Engineer: The binder covers a mostly helical face of the tellurite resistance protein TerB from Alphaproteobacteria, where a nonpolar patch lies among arginines and glutamates beside a short loop.

The target is: MTAPFTAQDGLVAAMVLTAAADGSLSNAERDTVAGIVALMPIFRGFSEGRFGEMSDVVVQMLAEEDGIDQILDLLCESVPEHMRDTAYALACDVTAADGFAGEEELRLLELMRYRLDIDRLTAAAIERGARARYRRV

The starting 88-residue minibinder is: SRRFLDLDNPKTPEDYAYVAFSSIADVLLFGDFLSEEAWRRRAKIVKEALEKADPDDPDFEIIREYLERNPEARRAYERLARLMREVR

In silico complex, binder last:
Amino acid sequence: MTAPFTAQDGLVAAMVLTAAADGSLSNAERDTVAGIVALMPIFRGFSEGRFGEMSDVVVQMLAEEDGIDQILDLLCESVPEHMRDTAYALACDVTAADGFAGEEELRLLELMRYRLDIDRLTAAAIERGARARYRRV
Amino acid sequence: SRRFLDLDNPKTPEDYAYVAFSSIADVLLFGDFLSEEAWRRRAKIVKEALEKADPDDPDFEIIREYLERNPEARRAYERLARLMREVR
Repeated sequence: MTAPFTAQDGLVAAMVLTAAADGSLSNAERDTVAGIVALMPIFRGFSEGRFGEMSDVVVQMLAEEDGIDQILDLLCESVPEHMRDTAYALACDVTAADGFAGEEELRLLELMRYRLDIDRLTAAAIERGARARYRRV
Repeated sequence: SRRFLDLDNPKTPEDYAYVAFSSIADVLLFGDFLSEEAWRRRAKIVKEALEKADPDDPDFEIIREYLERNPEARRAYERLARLMREVR
């Protein structure tokens, strides 16, 4: 690895991990994450090239033994403590945007809030916000 | 540290209360986004965790208060309760 992971890298990793919960990343899931990266102010200056690199890194890590734990360690190291709730919120948005999340996605959210030390009330508030934003008419 | 003493291997009544609370919250808040398979898996997790949880854990008061104020949450909880009776 030629450069350390930035906070933006870590936030992308959180979303790609969530989207690829079953071990693969579909084009639809990739487009969902790319859309969030393109729109959200926290990703200003983050290039499409770097998004592709981070997506590849996460998918490669998932193929390895203990890959999920390694990615969660990457999040702990790259995402500052004050942005850990942002990482969880982005993962929740990916989950809600899918619309039919499986147990794998719920399991990753569970691990993420535990490993990032997000308290239960903060996590619930974030989930409640995602529920409000992703309602169907 | 606590990463290796995680949610798949709860050991104390407090651990089981954490698992139950988290799993109930997931279905109350995210239930509309979940597959039937995810609902049934969470129902099994909650059923098993509640058998071993500390019933007086203060986290359960948080859930009771939310259910009291939120009819959608009560409907989600009723679904969870039905599924808990069905899962093995």

How do they meet?

Analyst: All structures and binding outcomes here are computed estimates, not measurements. The binder's first helix sets Phe30 against target Cys92, Thr95 and Leu109, and Phe33 against target Ala96. Salt bridges surround these contacts. This design is our first parent sequence, and any mutant that improves on the parent replaces it.

Engineer: If we introduce L5P/L29Y/F33K/L50F, should we expect the binder to improve?

Analyst: No, expect a decline. In the first helix, Leu29 originally rests on target Ala124, Glu127 and Arg128, while Phe33 also reaches target Arg131 and Tyr134. The binder's Leu5 and Leu50 make little or no contact. The mutant has no reliable placement, so the cause is unclear.

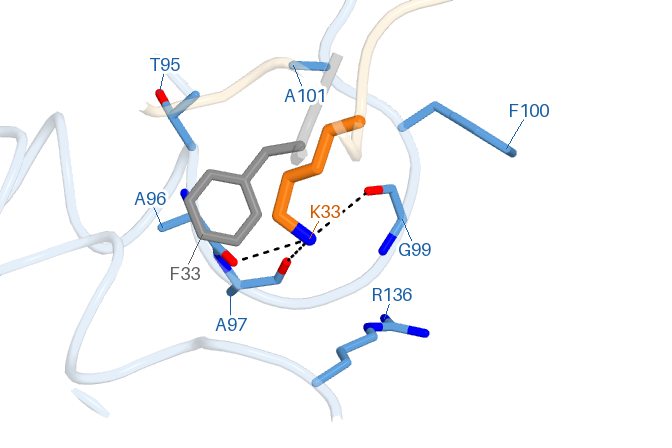
F33K near target Ala96 and Ala101, with the old side chain gray, the new one orange and target residues blue. In every panel, a dashed line is a polar contact in that particular model; the discussion ignores those that don't recur across predictions.

Engineer: Does L29A/I62L compromise binding relative to the parent sequence?

Analyst: No, it's a large predicted improvement. Ala29 touches only target Glu127, and Leu62 in the third helix keeps isoleucine's contact with target Leu121. Binder Phe21 gains target Leu121 and Ala124. A smaller residue at 29 may let the first helix settle better, though either swap could contribute. Both carry forward.

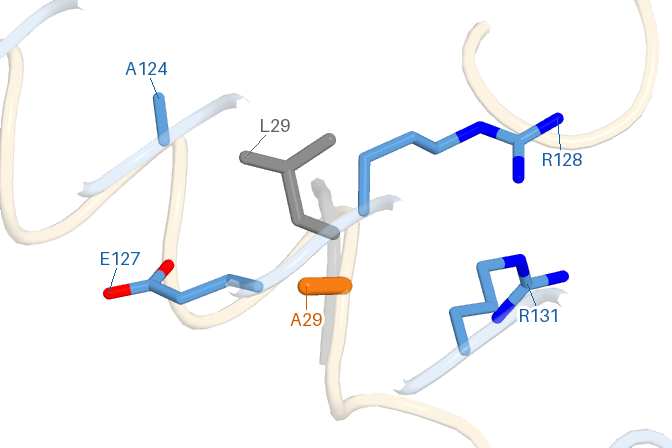
L29A beside target Ala124, Glu127, Arg128 and Arg131.

Engineer: Rate F4L as positive, negative, or null for affinity.

Analyst: Null, most likely. Phe4, in the binder's opening loop, lies against target Tyr114, which leucine only grazes. That aromatic contact seems to add little here. The parent sequence stays.

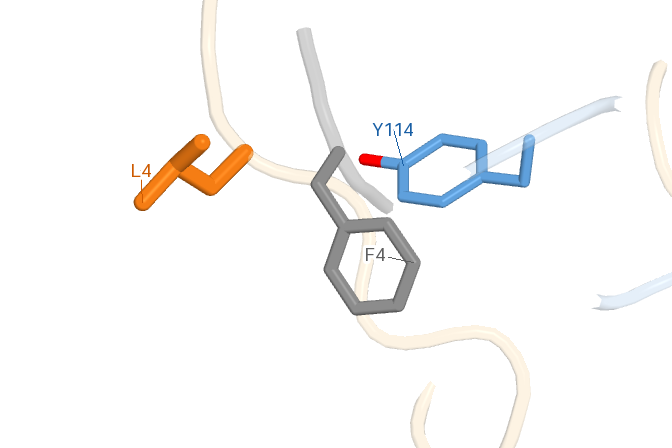
F4L near target Tyr114, with the old binder laid onto the new pose.

Engineer: Up, down, or flat: binding after L5F/S22E/A29L/R42H?

Analyst: Far down, by prediction. In the parent sequence, Leu5's backbone hydrogen-bonds to target Tyr114, and Ser22 skims target Arg113 and Arg120. Arg42, in the second helix, touches target Leu106 and pairs with Glu110. Mostly neutral histidine could lose that salt bridge, and leucine restores bulk at 29, but no dependable pose confirms either explanation.

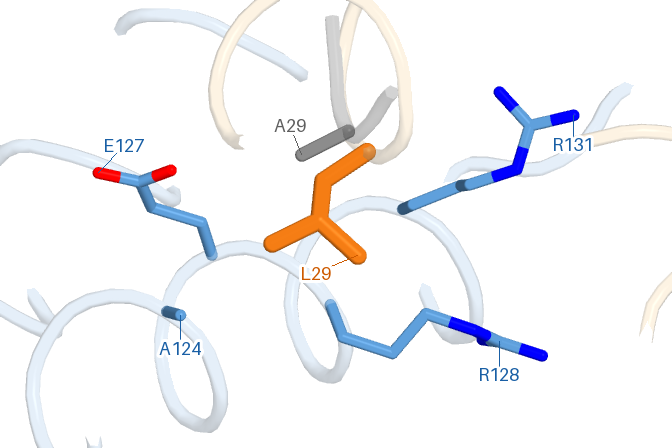
A29L near target Ala124, Glu127 and Arg128, with the mutant laid onto the earlier design's pose.

Engineer: How does binding shift, if at all, with R3Y/L34E/D59N/L62W?

Analyst: It is predicted to shift sharply downward. Among the parent's loop residues, Arg3 hardly reaches the target, while Leu34 covers target Ala101 and Leu106. In its third helix, Asp59 pairs with target Arg120 and Leu62 meets target Leu121. Charging a nonpolar contact, neutralizing a salt bridge and adding bulk could each hurt, but the mutant's placement is uncertain.

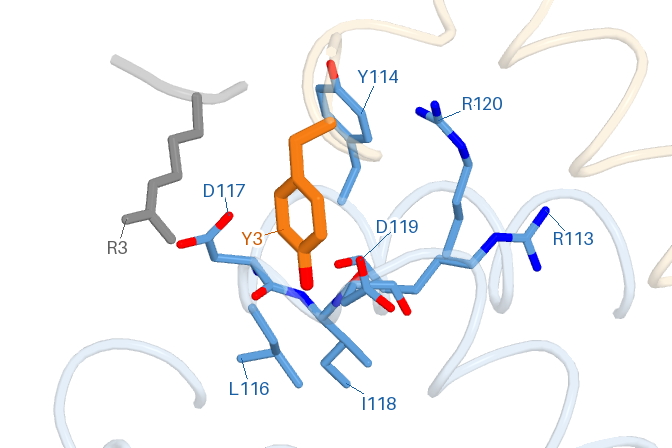
R3Y near target Arg113, Tyr114 and Asp117, with the mutant laid onto the earlier design's pose.

Engineer: Say whether F4L/Y18E/D26H/F33L hurts or helps binding.

Analyst: Neither, as modelled. In the first helix, Glu18 adds salt bridges to target Arg113 and Arg120, where tyrosine simply leans on the latter. His26 gives up aspartate's bridge to target Arg113, but escapes nearby like charges and hydrogen-bonds to target Tyr88 and Glu127. Both leucines keep the phenylalanines' contacts. Gains and losses may cancel, and nothing carries forward.

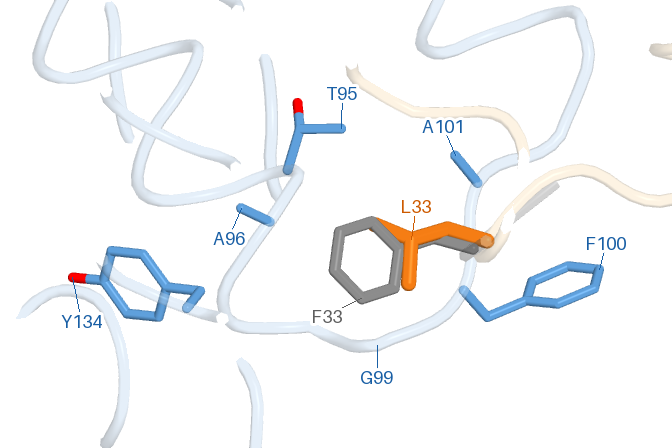
F33L beside target Ala96, Gly99, Phe100 and Ala101.

Engineer: Should we expect improvement from A29L/A38Q?

Analyst: No, expect a steep decline. Binder Ala29 sits against target Glu127, and Ala38 in the second helix against target Gly102 and Glu103. Larger side chains may crowd these close approaches, though there is no trustworthy pose to show it.

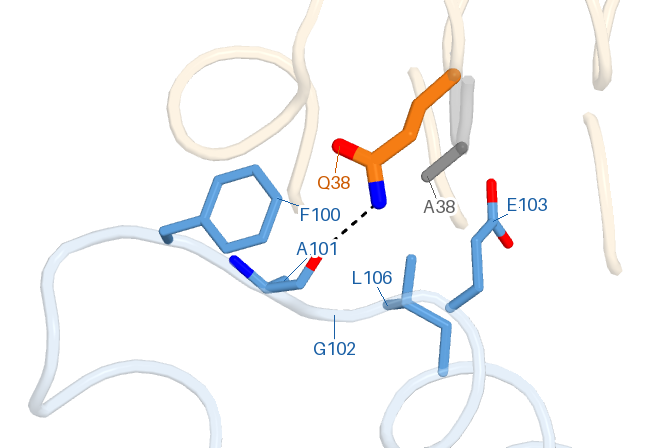
A38Q near target Gly102, Glu103 and Leu106.

Engineer: Does F21L compromise binding?

Analyst: Yes, predicted binding weakens. Phe21 in the first helix spans target Arg120, Leu121 and Ala124, whereas leucine reaches only Arg120. Binder Leu5 also loses its hydrogen bond to target Tyr114. The broad ring probably covers this stretch better.

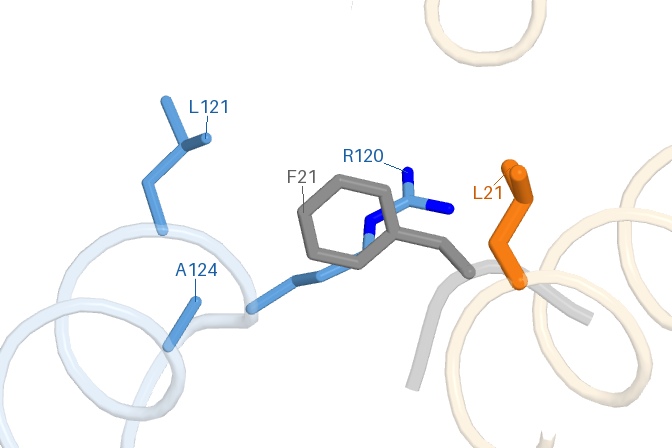
F21L beside target Arg120, Leu121 and Ala124.

Engineer: Is L7A/S23M/E37W/R42L positive, negative, or null for affinity?

Analyst: Strongly negative, most likely. The parent's loop residue Leu7 nestles among target Glu110, Leu111 and Tyr114, and its Arg42 pairs with target Glu110. Binder Ser23 and Glu37 have little or no contact. Losing the leucine's surface or the arginine's charge might explain it, but the mutant cannot be placed with confidence.

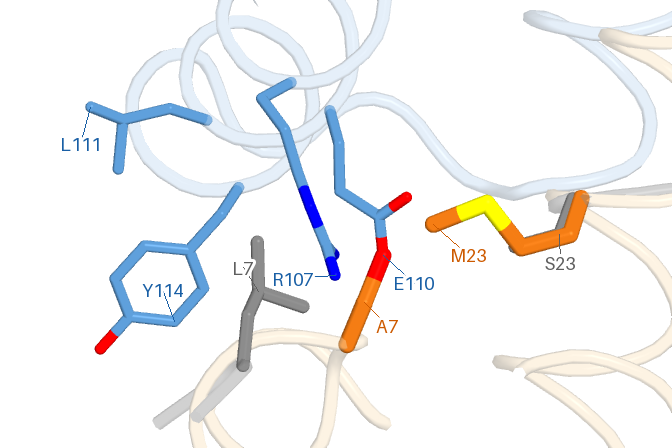
L7A and S23M near target Arg107, Glu110, Leu111 and Tyr114.

Engineer: Up, down, or flat after F4L/L7P/F33K/A38D?

Analyst: Flat, by prediction. Leu4 and Pro7 still touch target Tyr114, though proline loses target Glu110 and Leu111. Lys33 trades the backbone bond with target Ala101 for a hydrogen bond to Ala96, and Asp38 faces the like charge of target Glu103. New contacts, including binder Phe30 on target Ala96, may compensate. The parent sequence stays.

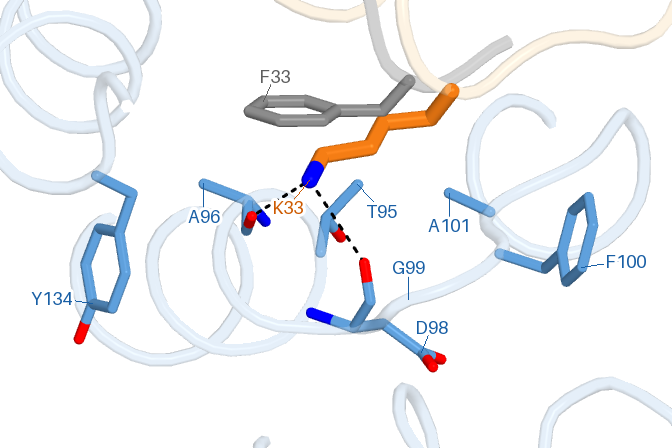
F33K beside target Ala96, Gly99, Phe100 and Ala101.

Engineer: Can you tell me how binding shifts with A25R/L28A/F33L/K44R?

Analyst: It shifts upward in the prediction. In the first helix, Ala25 scarcely reaches target Ala124 and Glu127, while arginine lies against both and forms a salt bridge with the glutamate, despite target Arg113 nearby. Leu33 preserves the backbone bond to target Ala101, and positions 28 and 44 remain peripheral. Binder Phe30 and Tyr66 gain contacts as Phe21 and Asp26 lose some. No swap earns sole credit, and all four carry forward.

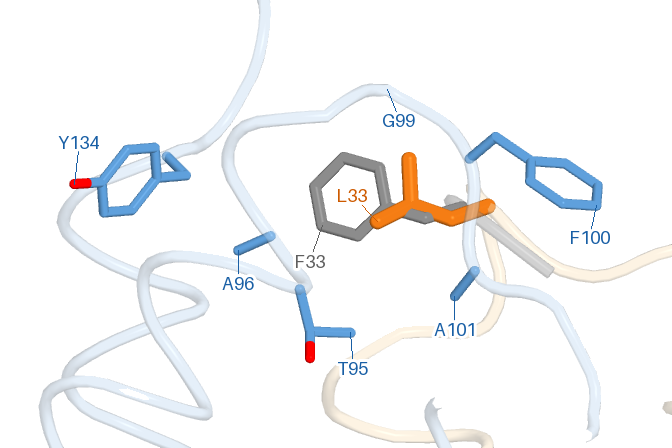
F33L near target Ala96, Gly99, Phe100 and Ala101.

Engineer: Does S22Q/Y66F hurt or help?

Analyst: It hurts badly, as modelled. Gln22 in the first helix hydrogen-bonds to target Arg113, which serine only brushes, and Phe66 in the third keeps tyrosine's contact with target Ala124. However, binder Arg25, Phe30 and Asp59 lose packing against target Glu127, Ala96 and Arg120, respectively. The new bond may come at the expense of the wider fit.

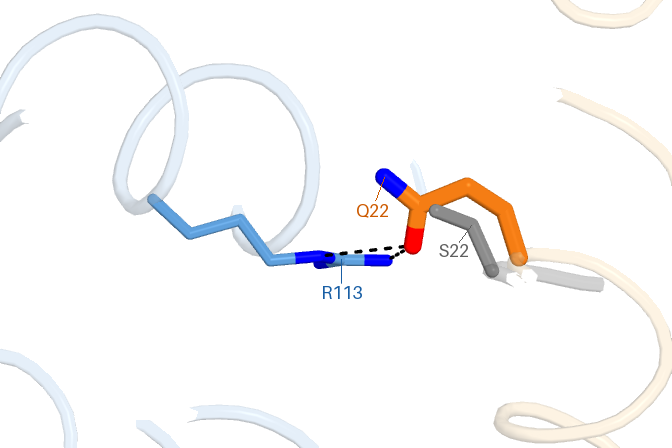
S22Q beside target Arg113.

Engineer: If we introduce A17G, should the binder improve?

Analyst: No, expect a decline. Neither residue holds a contact with the target, so the interface doesn't explain it. Glycine's flexibility may destabilize the first helix.

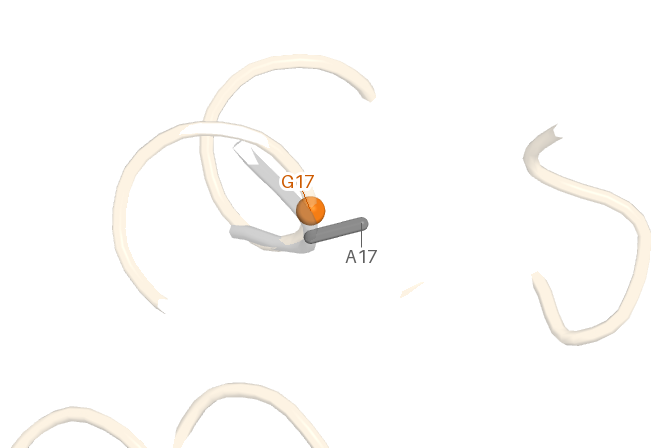
A17G, with no target residue close enough to draw.

Engineer: Does E72D compromise binding relative to the parent sequence?

Analyst: No, it's a predicted improvement. Glu72 in the fourth helix pairs with target Arg131 and Arg135. Aspartate keeps both and adds target Arg128, which binder Asn70 now touches too. The shorter side chain apparently positions the same charge better among the arginines. It joins the parent sequence.

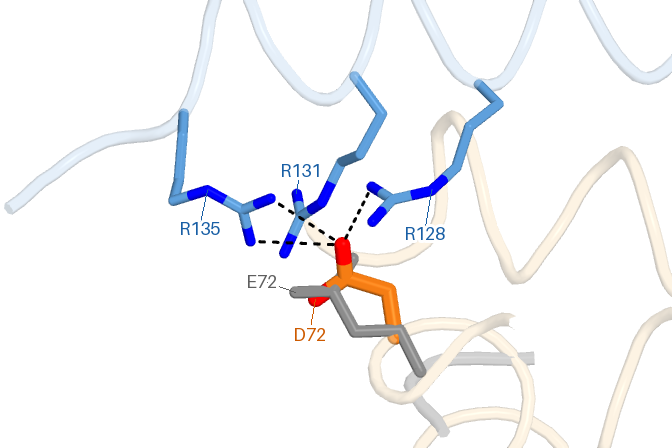
E72D with target Arg128, Arg131 and Arg135.

Engineer: Rate F4L/F21V for affinity.

Analyst: Strongly negative, most likely. In this parent, Phe4 contacts target Arg107, Leu111 and Tyr114, and Phe21 contacts target Arg120. Neither replacement stays in touch, and binder Leu62 loses target Leu121. The earlier single swaps point toward position 21, but Phe4 now has more contacts to lose.

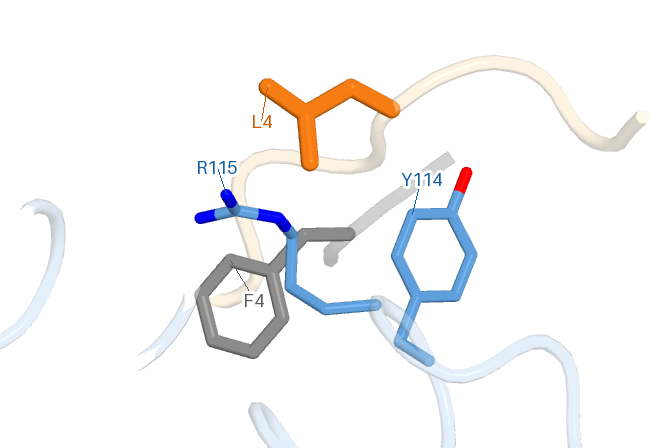
F4L near target Tyr114 and Arg115, with the old binder laid onto the new pose.

Engineer: Up, down, or flat: binding after F4L/L7P/R25A/R42F?

Analyst: Far down, by prediction. Ala25 and Phe42 forfeit salt bridges to target Glu127 and Glu103, respectively. The binder shifts, with Leu4 moving to target Asp117, Pro7 adding target Leu111 and Tyr114, and Phe42 meeting target Leu106. That packing seems a poor substitute for the charge pairs, though no swap is isolated.

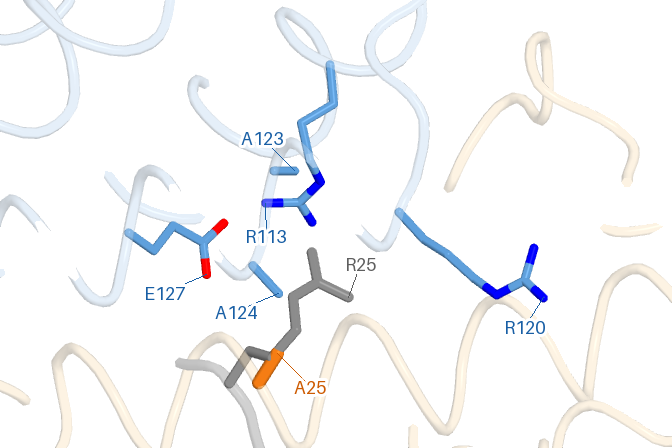
R25A near target Arg113, Ala124 and Glu127.

Engineer: How does binding shift, if at all, with L7R/A28W/R41Q/N70Q?

Analyst: Expect a large downward shift. Arg7 forms salt bridges with target Glu103 and Glu110 but approaches target Arg107, and Trp28 gains a backbone hydrogen bond to target Arg131. Meanwhile, Gln41 in the second helix loses the bridge to target Glu103, and loop residue Gln70 nearly lets go of target Arg128, which also parts from binder Asp72. The losses plausibly outweigh the gains.

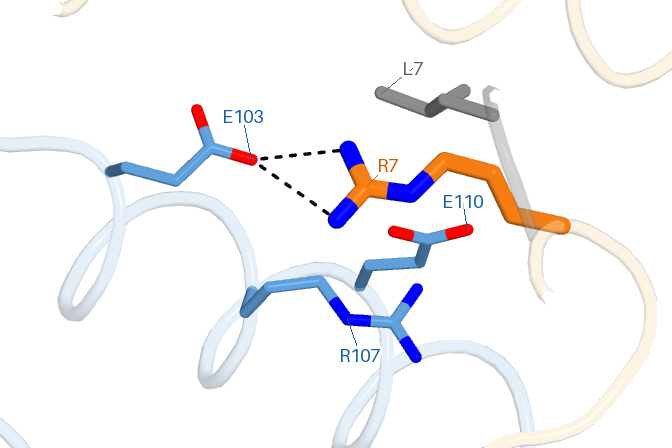
L7R beside target Glu103, Arg107 and Glu110.

Engineer: Which design comes out best?

Analyst: The one carrying A25R/L28A/L29A/F33L/K44R/I62L/E72D. It is predicted to bind far better than the start, with a confidently modelled interface.

Its sequence is: SRRFLDLDNPKTPEDYAYVAFSSIRDVAAFGDLLSEEAWRRRARIVKEALEKADPDDPDFELIREYLERNPDARRAYERLARLMREVR

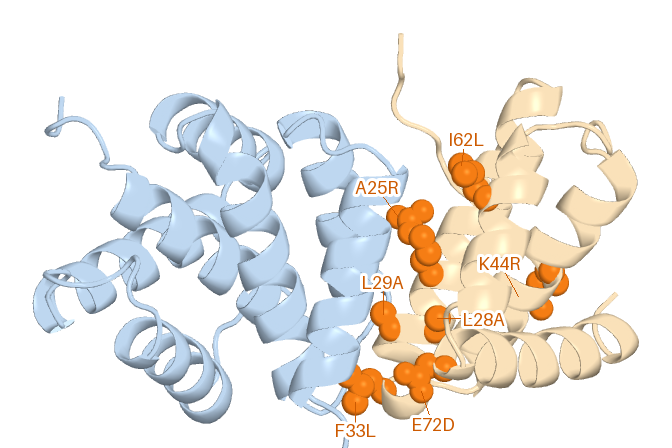
The final complex, with the target pale blue, the binder pale orange and side chains that differ from the start as orange spheres.

Engineer: What does this target want from a binder?

Analyst: The predictions favor a nonpolar center ringed by matched charges. Binder Phe30, never swapped, covers the patch around target Cys92 and Leu109. Leu33 bonds through its backbone to target Ala101, and phenylalanine also serves there. They favor an aromatic ring at 21, small alanine at 29, and leucine at 62 against target Leu121, though those last two arrive together.

Around that center, the clearest preference is aspartate at 72 for target Arg128, Arg131 and Arg135. Combined swaps also support Asp59 facing target Arg120, Arg25 facing target Glu127, and Arg41 and Arg42 facing target Glu103.

The predictions disfavor glycine at binder position 17 and a smaller side chain at 21. Less certainly, they disfavor bulk at 29, longer side chains at 22, and new polar contacts that come at the cost of existing packing or salt bridges.